# Shaping a nanobody against a Chitinophaga phage tail assembly chaperone

The target is the phage tail assembly chaperone protein (E, or 41 or 14) from Chitinophaga.

Target sequence: MNEGTNEKKMPLRSVSVRIGNNDYTINYPNTGQLIDIDVLKAQFSGGNYEKLKYSYDAGFLRSAVTIDAVATLNVLLPQLREDLTVKSLFALDRDKMEMVLQAYISTVVPWFEEWDKLLAVPNDKQP

Starting nanobody, numbered sequentially along the chain: QVQLQESGGGLVQPGGSLRLSCAASGFTLDFVVLSWVRQAPGEGREWVSSIKTPADVTYYADSVKGRFTIARDNVKNTLYLLMDSLKSDDTAVYYCARRGILGRPFDSWGQGTQVTVSS

The two are predicted to dock like this:
Amino acid sequence: MNEGTNEKKMPLRSVSVRIGNNDYTINYPNTGQLIDIDVLKAQFSGGNYEKLKYSYDAGFLRSAVTIDAVATLNVLLPQLREDLTVKSLFALDRDKMEMVLQAYISTVVPWFEEWDKLLAVPNDKQP
Amino acid sequence: QVQLQESGGGLVQPGGSLRLSCAASGFTLDFVVLSWVRQAPGEGREWVSSIKTPADVTYYADSVKGRFTIARDNVKNTLYLLMDSLKSDDTAVYYCARRGILGRPFDSWGQGTQVTVSS
Repeated sequence: MNEGTNEKKMPLRSVSVRIGNNDYTINYPNTGQLIDIDVLKAQFSGGNYEKLKYSYDAGFLRSAVTIDAVATLNVLLPQLREDLTVKSLFALDRDKMEMVLQAYISTVVPWFEEWDKLLAVPNDKQP
Repeated sequence: QVQLQESGGGLVQPGGSLRLSCAASGFTLDFVVLSWVRQAPGEGREWVSSIKTPADVTYYADSVKGRFTIARDNVKNTLYLLMDSLKSDDTAVYYCARRGILGRPFDSWGQGTQVTVSS
């Protein structure tokens, strides 16, 4: 009872992300959802996701982040397309997509990074 | 060719201030993580601060929180570290580093700038 815990803080299983005027709750993906996201990344990138992700070109990096966001949100937040009145998030005008990407980078990316740290193999270090 | 060049280091008394600069060439500072990392003599590298672009979300090590400020200037393609209330423990070579927002590990590093806090 008196033993204080030094356990690392567990990442939240859900996060609230504000997109436009709405707050959305996203749950951390289960195994099937993780696979679905990976398949969508491959589909959307024509198999080139890793090359885009590790590019030095800002446009290719933006494309990688956009593909990552759309694949993830299609699986974890399928109602977003309807709320933004598009059939595909790729159909968003650039200013609307930028709004989505800013929310994704600010909230979802660091949340997934916390899960990655918890689940990492020994060689996956964060500076 | 991606290049990062630090400047602005020097000798300062405890309680003093410095501003470090990191000039980037060969890429823009969008959709990346930019970081300051320091290394004191005989020690490993210690993460100091990061900024995630373009949203400019900032992160600080507990040892510098409240004293250091990370910022960037997109027009000048430059990353800054504003250091206030400097302590002897802050003495180190300071490096800037870059990675893609989704990518790991850091794939570009500067040459470092020396900061010495001594009375």

None of these binders has been made or tested, so every structure and outcome is a prediction.

## CDR1, CDR2 and CDR3

The first mutant is F31G+G100Y, and its predicted affinity falls far below that of the starting design. In CDR1, F31 nestles among the target's L61, R62, V65, L101 and I105, while G100 in CDR3 just grazes target L61. The mutant has no reliable pose. Stripping a ring from a greasy patch could be responsible, as could crowding a tyrosine into the loop.

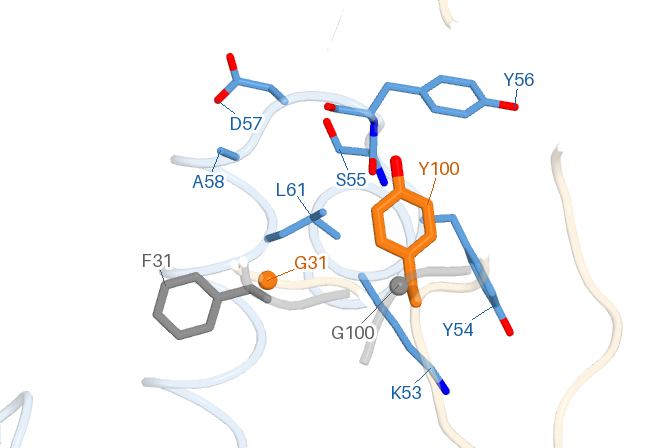
F31G+G100Y is laid onto the earlier pose near target K53, Y54, Y56 and L61, with old side chains gray, new ones orange and target residues blue. Only one of the repeated predictions is pictured each time, with dashes for its possible hydrogen bonds; the text counts only contacts that most of the models share.

Carrying S108Y, the binder is expected to attach less firmly. The original serine, at the end of CDR3, only brushes target Y56. Two tyrosines can stack, but this mutant cannot be placed with confidence, so there is no sign that these do.

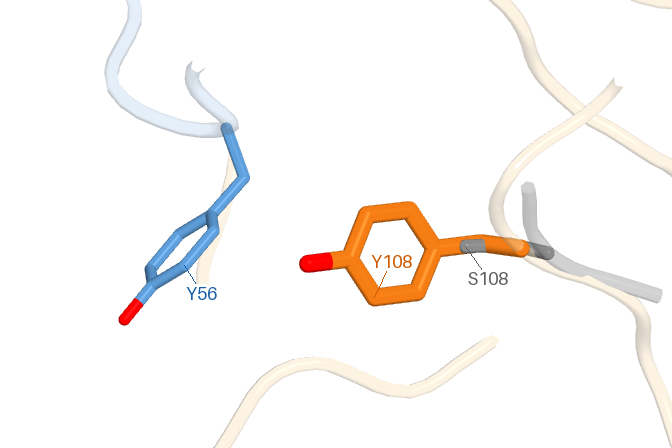
S108Y is shown beside target Y56.

The F31G+G103D change badly hurts predicted binding. It removes the F31 ring and puts a charge where G103 skims target K53 and Y54, and no dependable pose emerges. F31G is a suspect, having appeared in two large losses, but it is never tried alone.

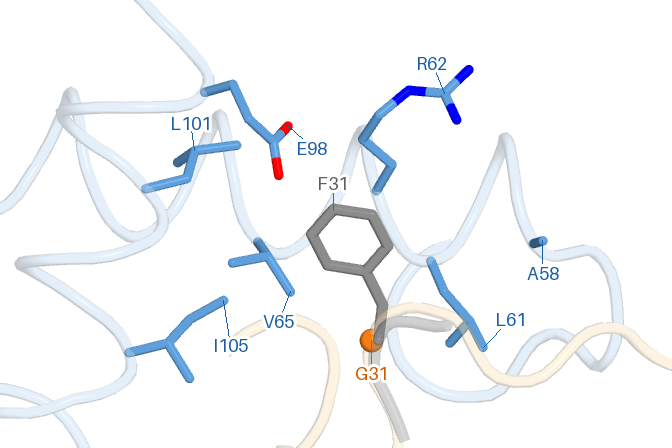
F31G is overlaid on the earlier pose among target L61, R62, V65, L101 and I105.

If K52N is built into the binder, the target is predicted to find it a looser partner. K52 in CDR2 forms a salt bridge with target E113. Asparagine is shorter and uncharged, so losing that pairing is the likely cause, although the mutant's own contacts are uncertain. The starting sequence remains the working design.

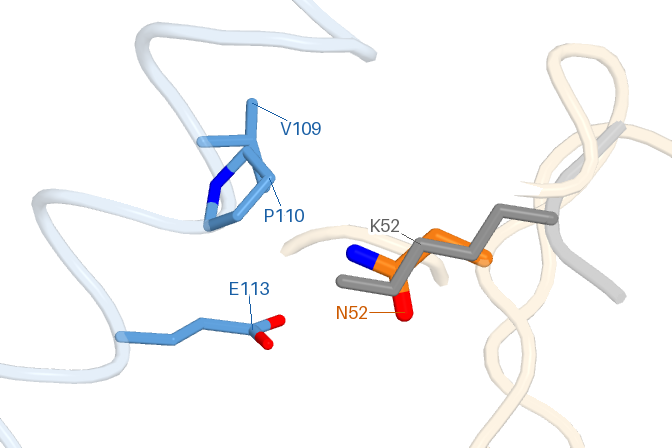
K52N is shown with target V109, P110 and E113.

The G103A mutant's modelled engagement with the target intensifies sharply. Where glycine hardly reaches target K53 and Y54, alanine rests its methyl group against Y54. The binder's D107 gives up a backbone hydrogen bond to target Y56, but the added packing, perhaps with a stiffer loop, seems to outweigh that. G103A joins the working design.

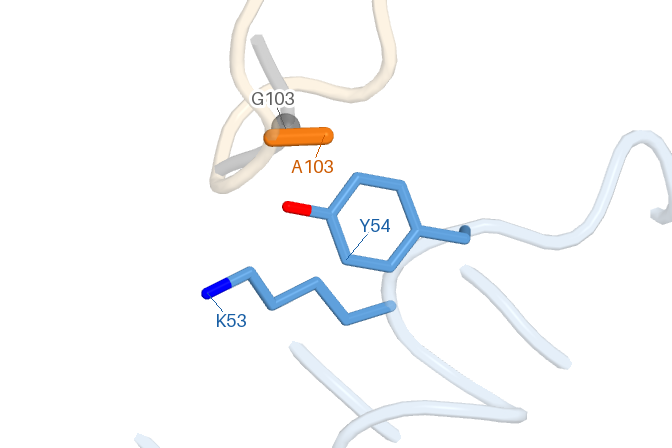
G103A is shown next to target K53 and Y54.

## The hydrophobic face and the CDR3 loop

With F31Y+R98D, predicted affinity drops far below that of the working design. One swap adds a hydroxyl to the CDR1 ring. The other reverses the charge of R98, a CDR3 residue that lies against target Y56. Aspartate is a poor substitute for arginine's long, flat-tipped side chain beside an aromatic ring, but this mutant has no trustworthy pose and cannot by itself separate the two swaps.

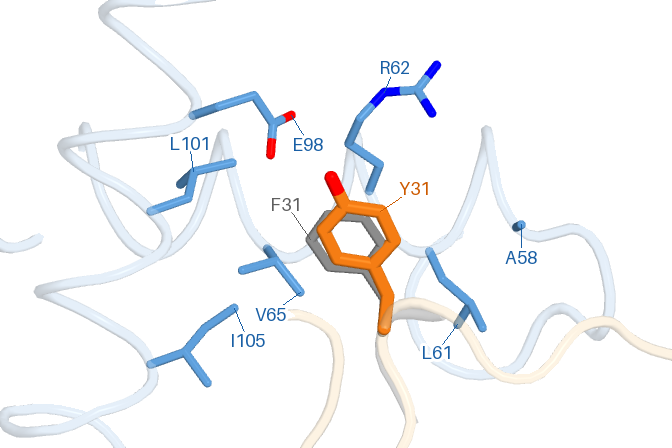
F31Y is laid onto the earlier pose among target L61, R62, V65, E98, L101 and I105.

Carrying I101Y, the binder is predicted to hold on much less firmly. Its isoleucine contacts target I105, and tyrosine reaches V65 and V109 as well. However, the pose shifts: binder F31 loses target L101 and I105, and binder V57 loses target S106. The bulky ring appears to gain its contacts by displacing the rest of the binder.

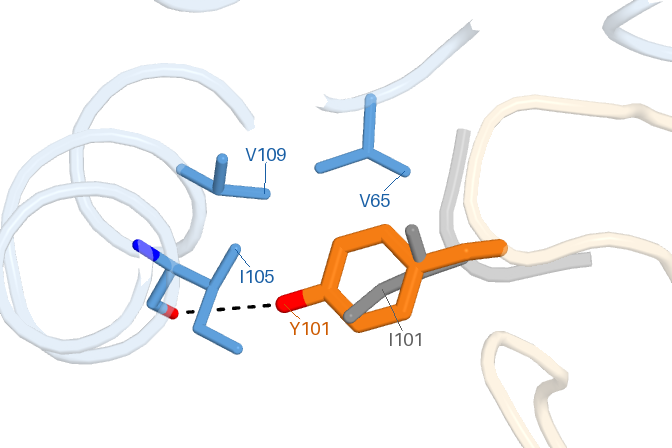
I101Y is shown against target V65, I105 and V109.

The A103V swap hurts computed binding. Valine keeps alanine's contact with target Y54 and adds K53, but a salt bridge between binder R104 and target E113 disappears. A branched side chain may be more than the loop can hold without rearranging.

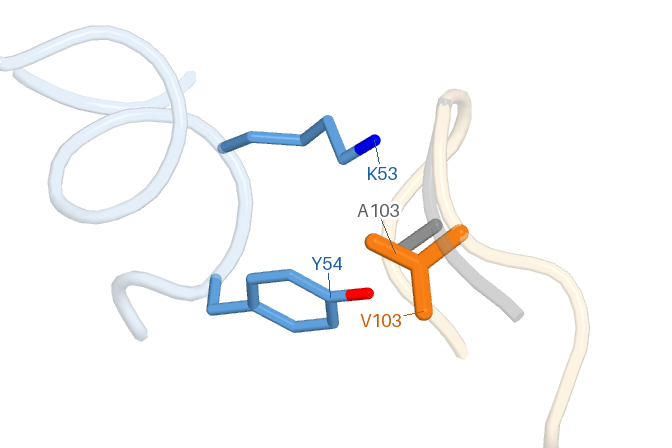
A103V is shown beside target K53 and Y54.

With F106I, the binder is expected to be a far looser partner. Neither side chain at this CDR3 position touches the target consistently, and binder P105 even gains a contact with target Y54, so the contacts do not explain the loss. One possibility is that the aromatic ring supports the loop's shape.

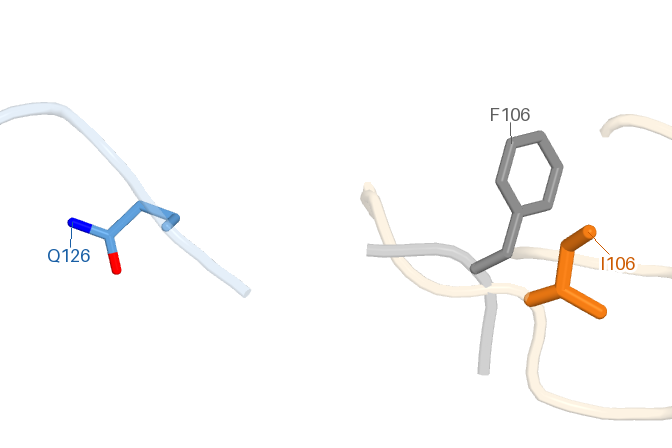
F106I is shown with target Q126.

## Around target E113 and the neighboring hydrophobic patch

The R99L mutant's predicted engagement fades steeply. R99 in CDR3 makes a salt bridge with target E113, the same glutamate that binder K52 uses. Leucine cannot pair with a carboxylate, and the mutant finds no convincing pose, which suggests that this charge helps anchor the loop.

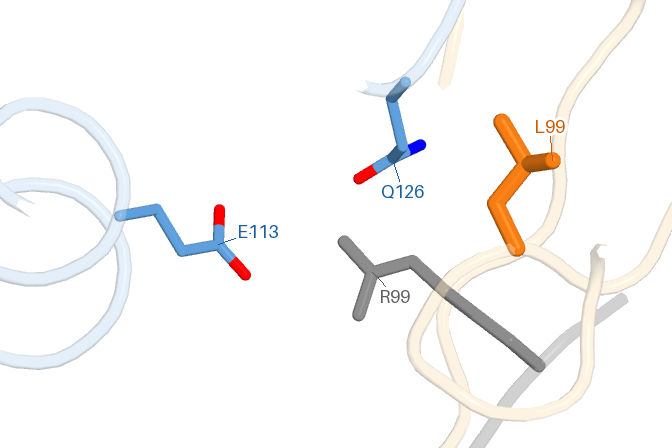
R99L is overlaid on the earlier pose near target E113 and Q126.

With F31Y alone, predicted affinity stays about level with the working design. Tyrosine keeps the ring's contacts with target L61, R62, V65, L101 and I105 and adds a hydrogen bond to target E98, while binder A103 picks up target K53. The new bond may only repay the cost of taking a hydroxyl out of water. The working design keeps F31, and the result points to R98D as the likelier culprit in F31Y+R98D.

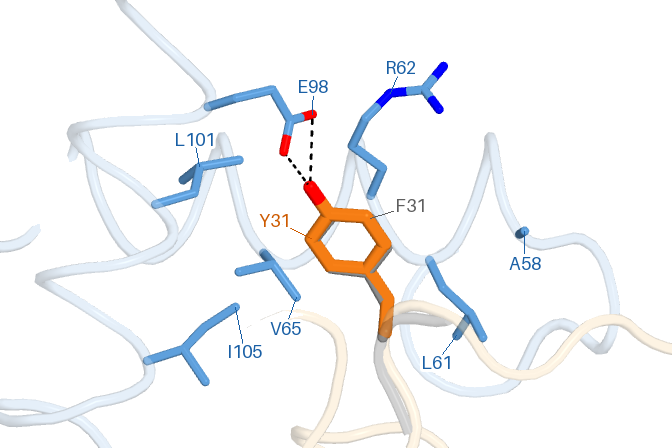
F31Y is shown among target L61, R62, V65, E98, L101 and I105.

Carrying Y59L+R99S, the binder is expected to attach far less firmly. Y59 in CDR2 makes only glancing contact with target N2 and P110, whereas R99 supplies a bridge to E113 that serine cannot. The new pose is uncertain. The loss fits the R99L result, though Y59L may contribute.

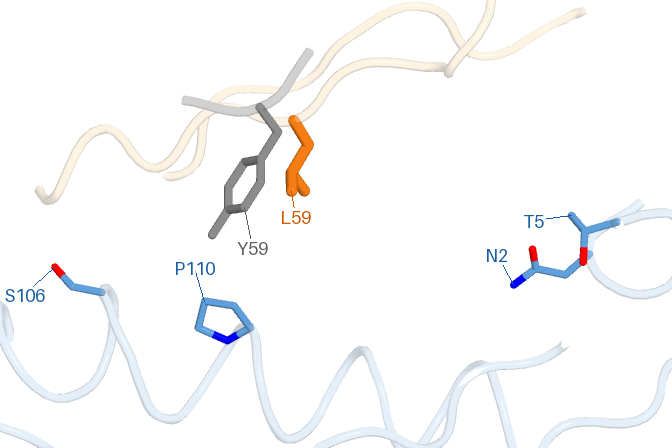
Y59L is shown near target N2, T5, S106 and P110.

The I101L swap helps predicted binding. The binder's new leucine touches target V65 as well as I105. Elsewhere, binder K52 and L102 both gain contact with target V109, and binder A103 with target K53. Leucine has the same volume as isoleucine but branches farther from the backbone, which probably lets it settle in without the disruption seen with tyrosine. The working design now carries G103A+I101L.

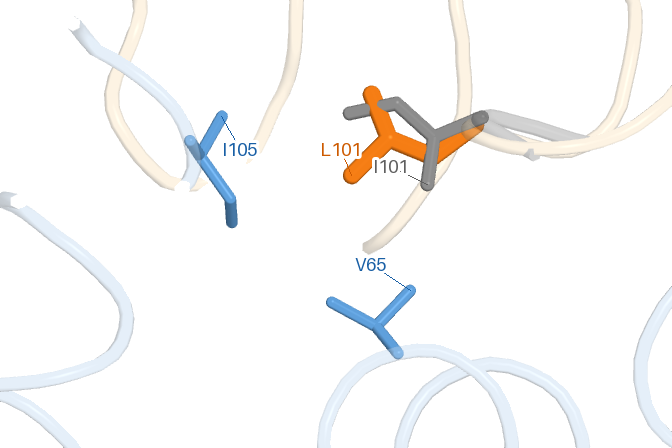
I101L is shown against target V65 and I105.

## CDR3, target K53 to Y56 and the target's chain ends

If R98S+R99Y is introduced, the target is predicted to find the binder a much looser partner. In the working design, R98 lies against target Y56 and hydrogen-bonds to the backbone of target S55, while R99 pairs with E113. Replacing both arginines leaves no credible pose, plausibly because two attachment points go at once.

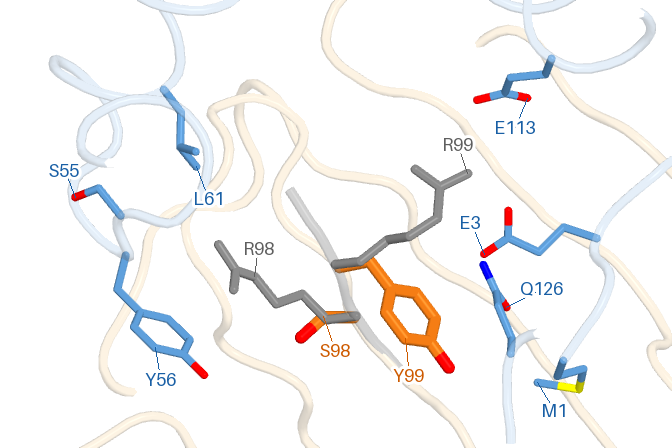
R98S+R99Y is laid onto the earlier pose near target E3, S55, Y56 and E113.

The A103G+F106P mutant's computed engagement fades greatly. Glycine only grazes target K53 and Y54, where alanine sits snugly, and position 106 trades target Q126 for M1. Binder R98 and S108 lose their hydrogen bonds to target S55 and Y56, and binder L102 leaves target V109. Undoing G103A probably explains part of the loss, and exchanging an aromatic ring for proline may add to it.

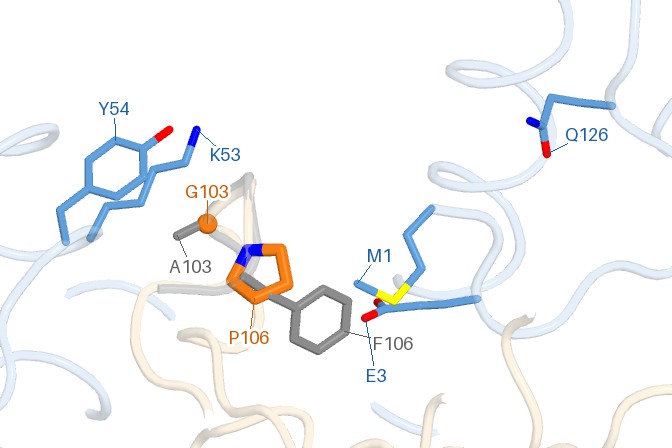
A103G+F106P is shown with target M1, E3, K53, Y54 and Q126.

With A103N, predicted affinity is lower than the working design's. Asparagine retains contact with target K53 and Y54 and adds a hydrogen bond to the K53 backbone. In exchange, binder R104 and S108 lose hydrogen bonds to target Y54 and Y56, and binder L102 parts from target V109. As with valine, a larger residue here seems to gain locally at its neighbors' expense.

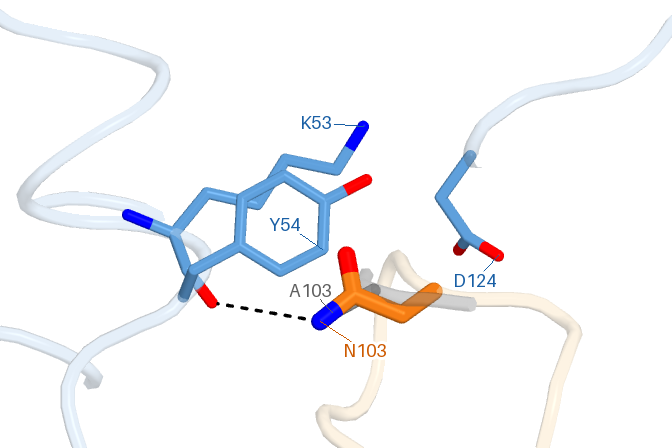
A103N is shown near target K53, Y54 and D124.

Carrying L101F, the binder is expected to grip far less firmly. Phenylalanine adds target V109 to leucine's V65 and I105, and binder W47, K52 and Y59 pick up contacts with the target's tail at Q126 or P127. But R99 loses its salt bridge to target E113, R98 its hydrogen bond to target S55, and K52 its contact with target V109. Like tyrosine, this ring appears too bulky to leave the surrounding interface intact.

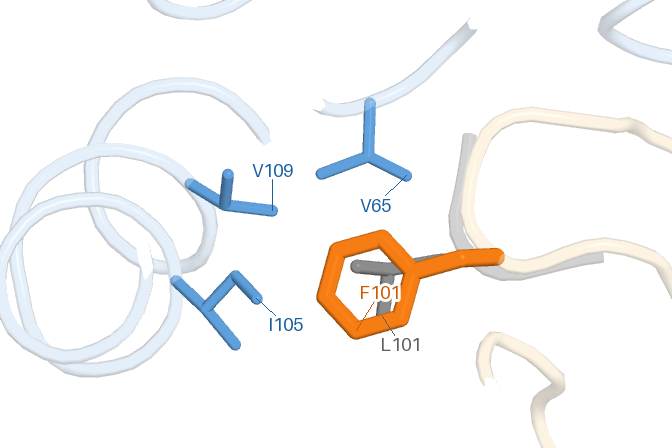
L101F is shown against target V65, I105 and V109.

The G100P+F106Y change helps predicted binding. Proline presses on target L61, which glycine scarcely reaches, and may also stiffen CDR3. Tyrosine exchanges phenylalanine's contact with target Q126 for M1 and E3, and hydrogen-bonds to E3. Binder R104 and S108 lose their hydrogen bonds to target Y54 and Y56, apparently an affordable cost. Neither swap is tried alone, so the credit belongs to the pair, and both enter the working design.

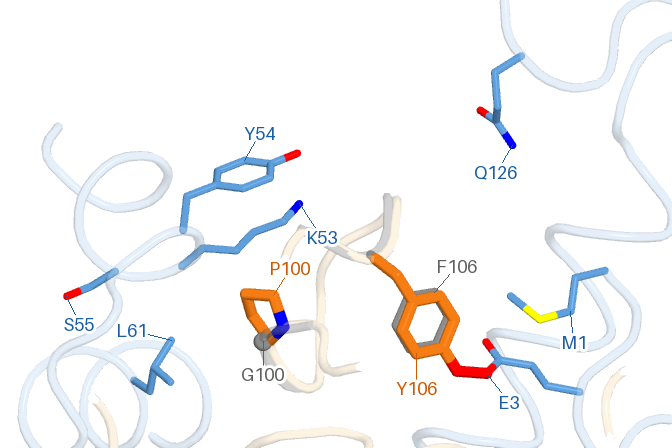
G100P+F106Y is shown with target M1, E3, K53, L61 and Q126.

## The whole interface

The best design carries G100P+I101L+G103A+F106Y, all in CDR3. It is predicted to bind far better than the start, and its interface is modelled with confidence.

Final sequence: QVQLQESGGGLVQPGGSLRLSCAASGFTLDFVVLSWVRQAPGEGREWVSSIKTPADVTYYADSVKGRFTIARDNVKNTLYLLMDSLKSDDTAVYYCARRPLLARPYDSWGQGTQVTVSS

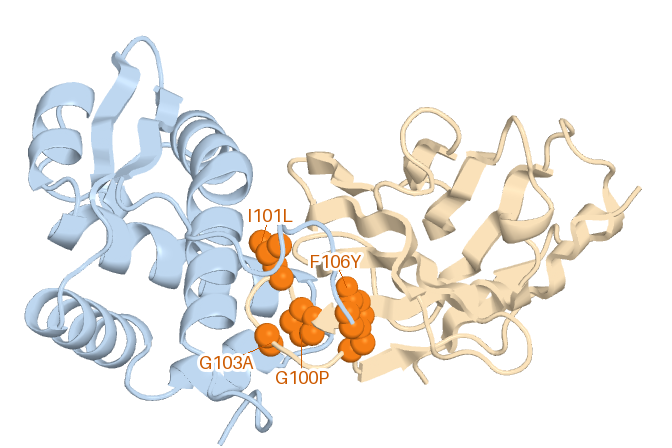
The whole final complex is shown with the target pale blue, the binder pale orange and the side chains of G100P+I101L+G103A+F106Y as orange spheres.

The predictions favor a binder that covers the target's hydrophobic helical face with closely fitted side chains. Binder position 31 suits an aromatic ring, either phenylalanine or tyrosine, against target L61, R62, V65, L101 and I105. Binder position 101 does best with leucine against V65 and I105, and position 103 with alanine against K53 and Y54. Proline at 100 and tyrosine at 106 are favored together, meeting target L61 and the N-terminal M1 and E3.

Around that core, the predictions favor long, positively charged side chains: binder K52 and R99 for target E113, with R99 also reaching E3 in the final design, and binder R98 against target Y56. The changes to avoid are removing those charges, dropping the ring at 106 or probably at 31, putting an aromatic at 101 or tyrosine at 108, and going larger than alanine at 103. On this target, an extra contact often brings no predicted gain when making it disturbs the contacts nearby.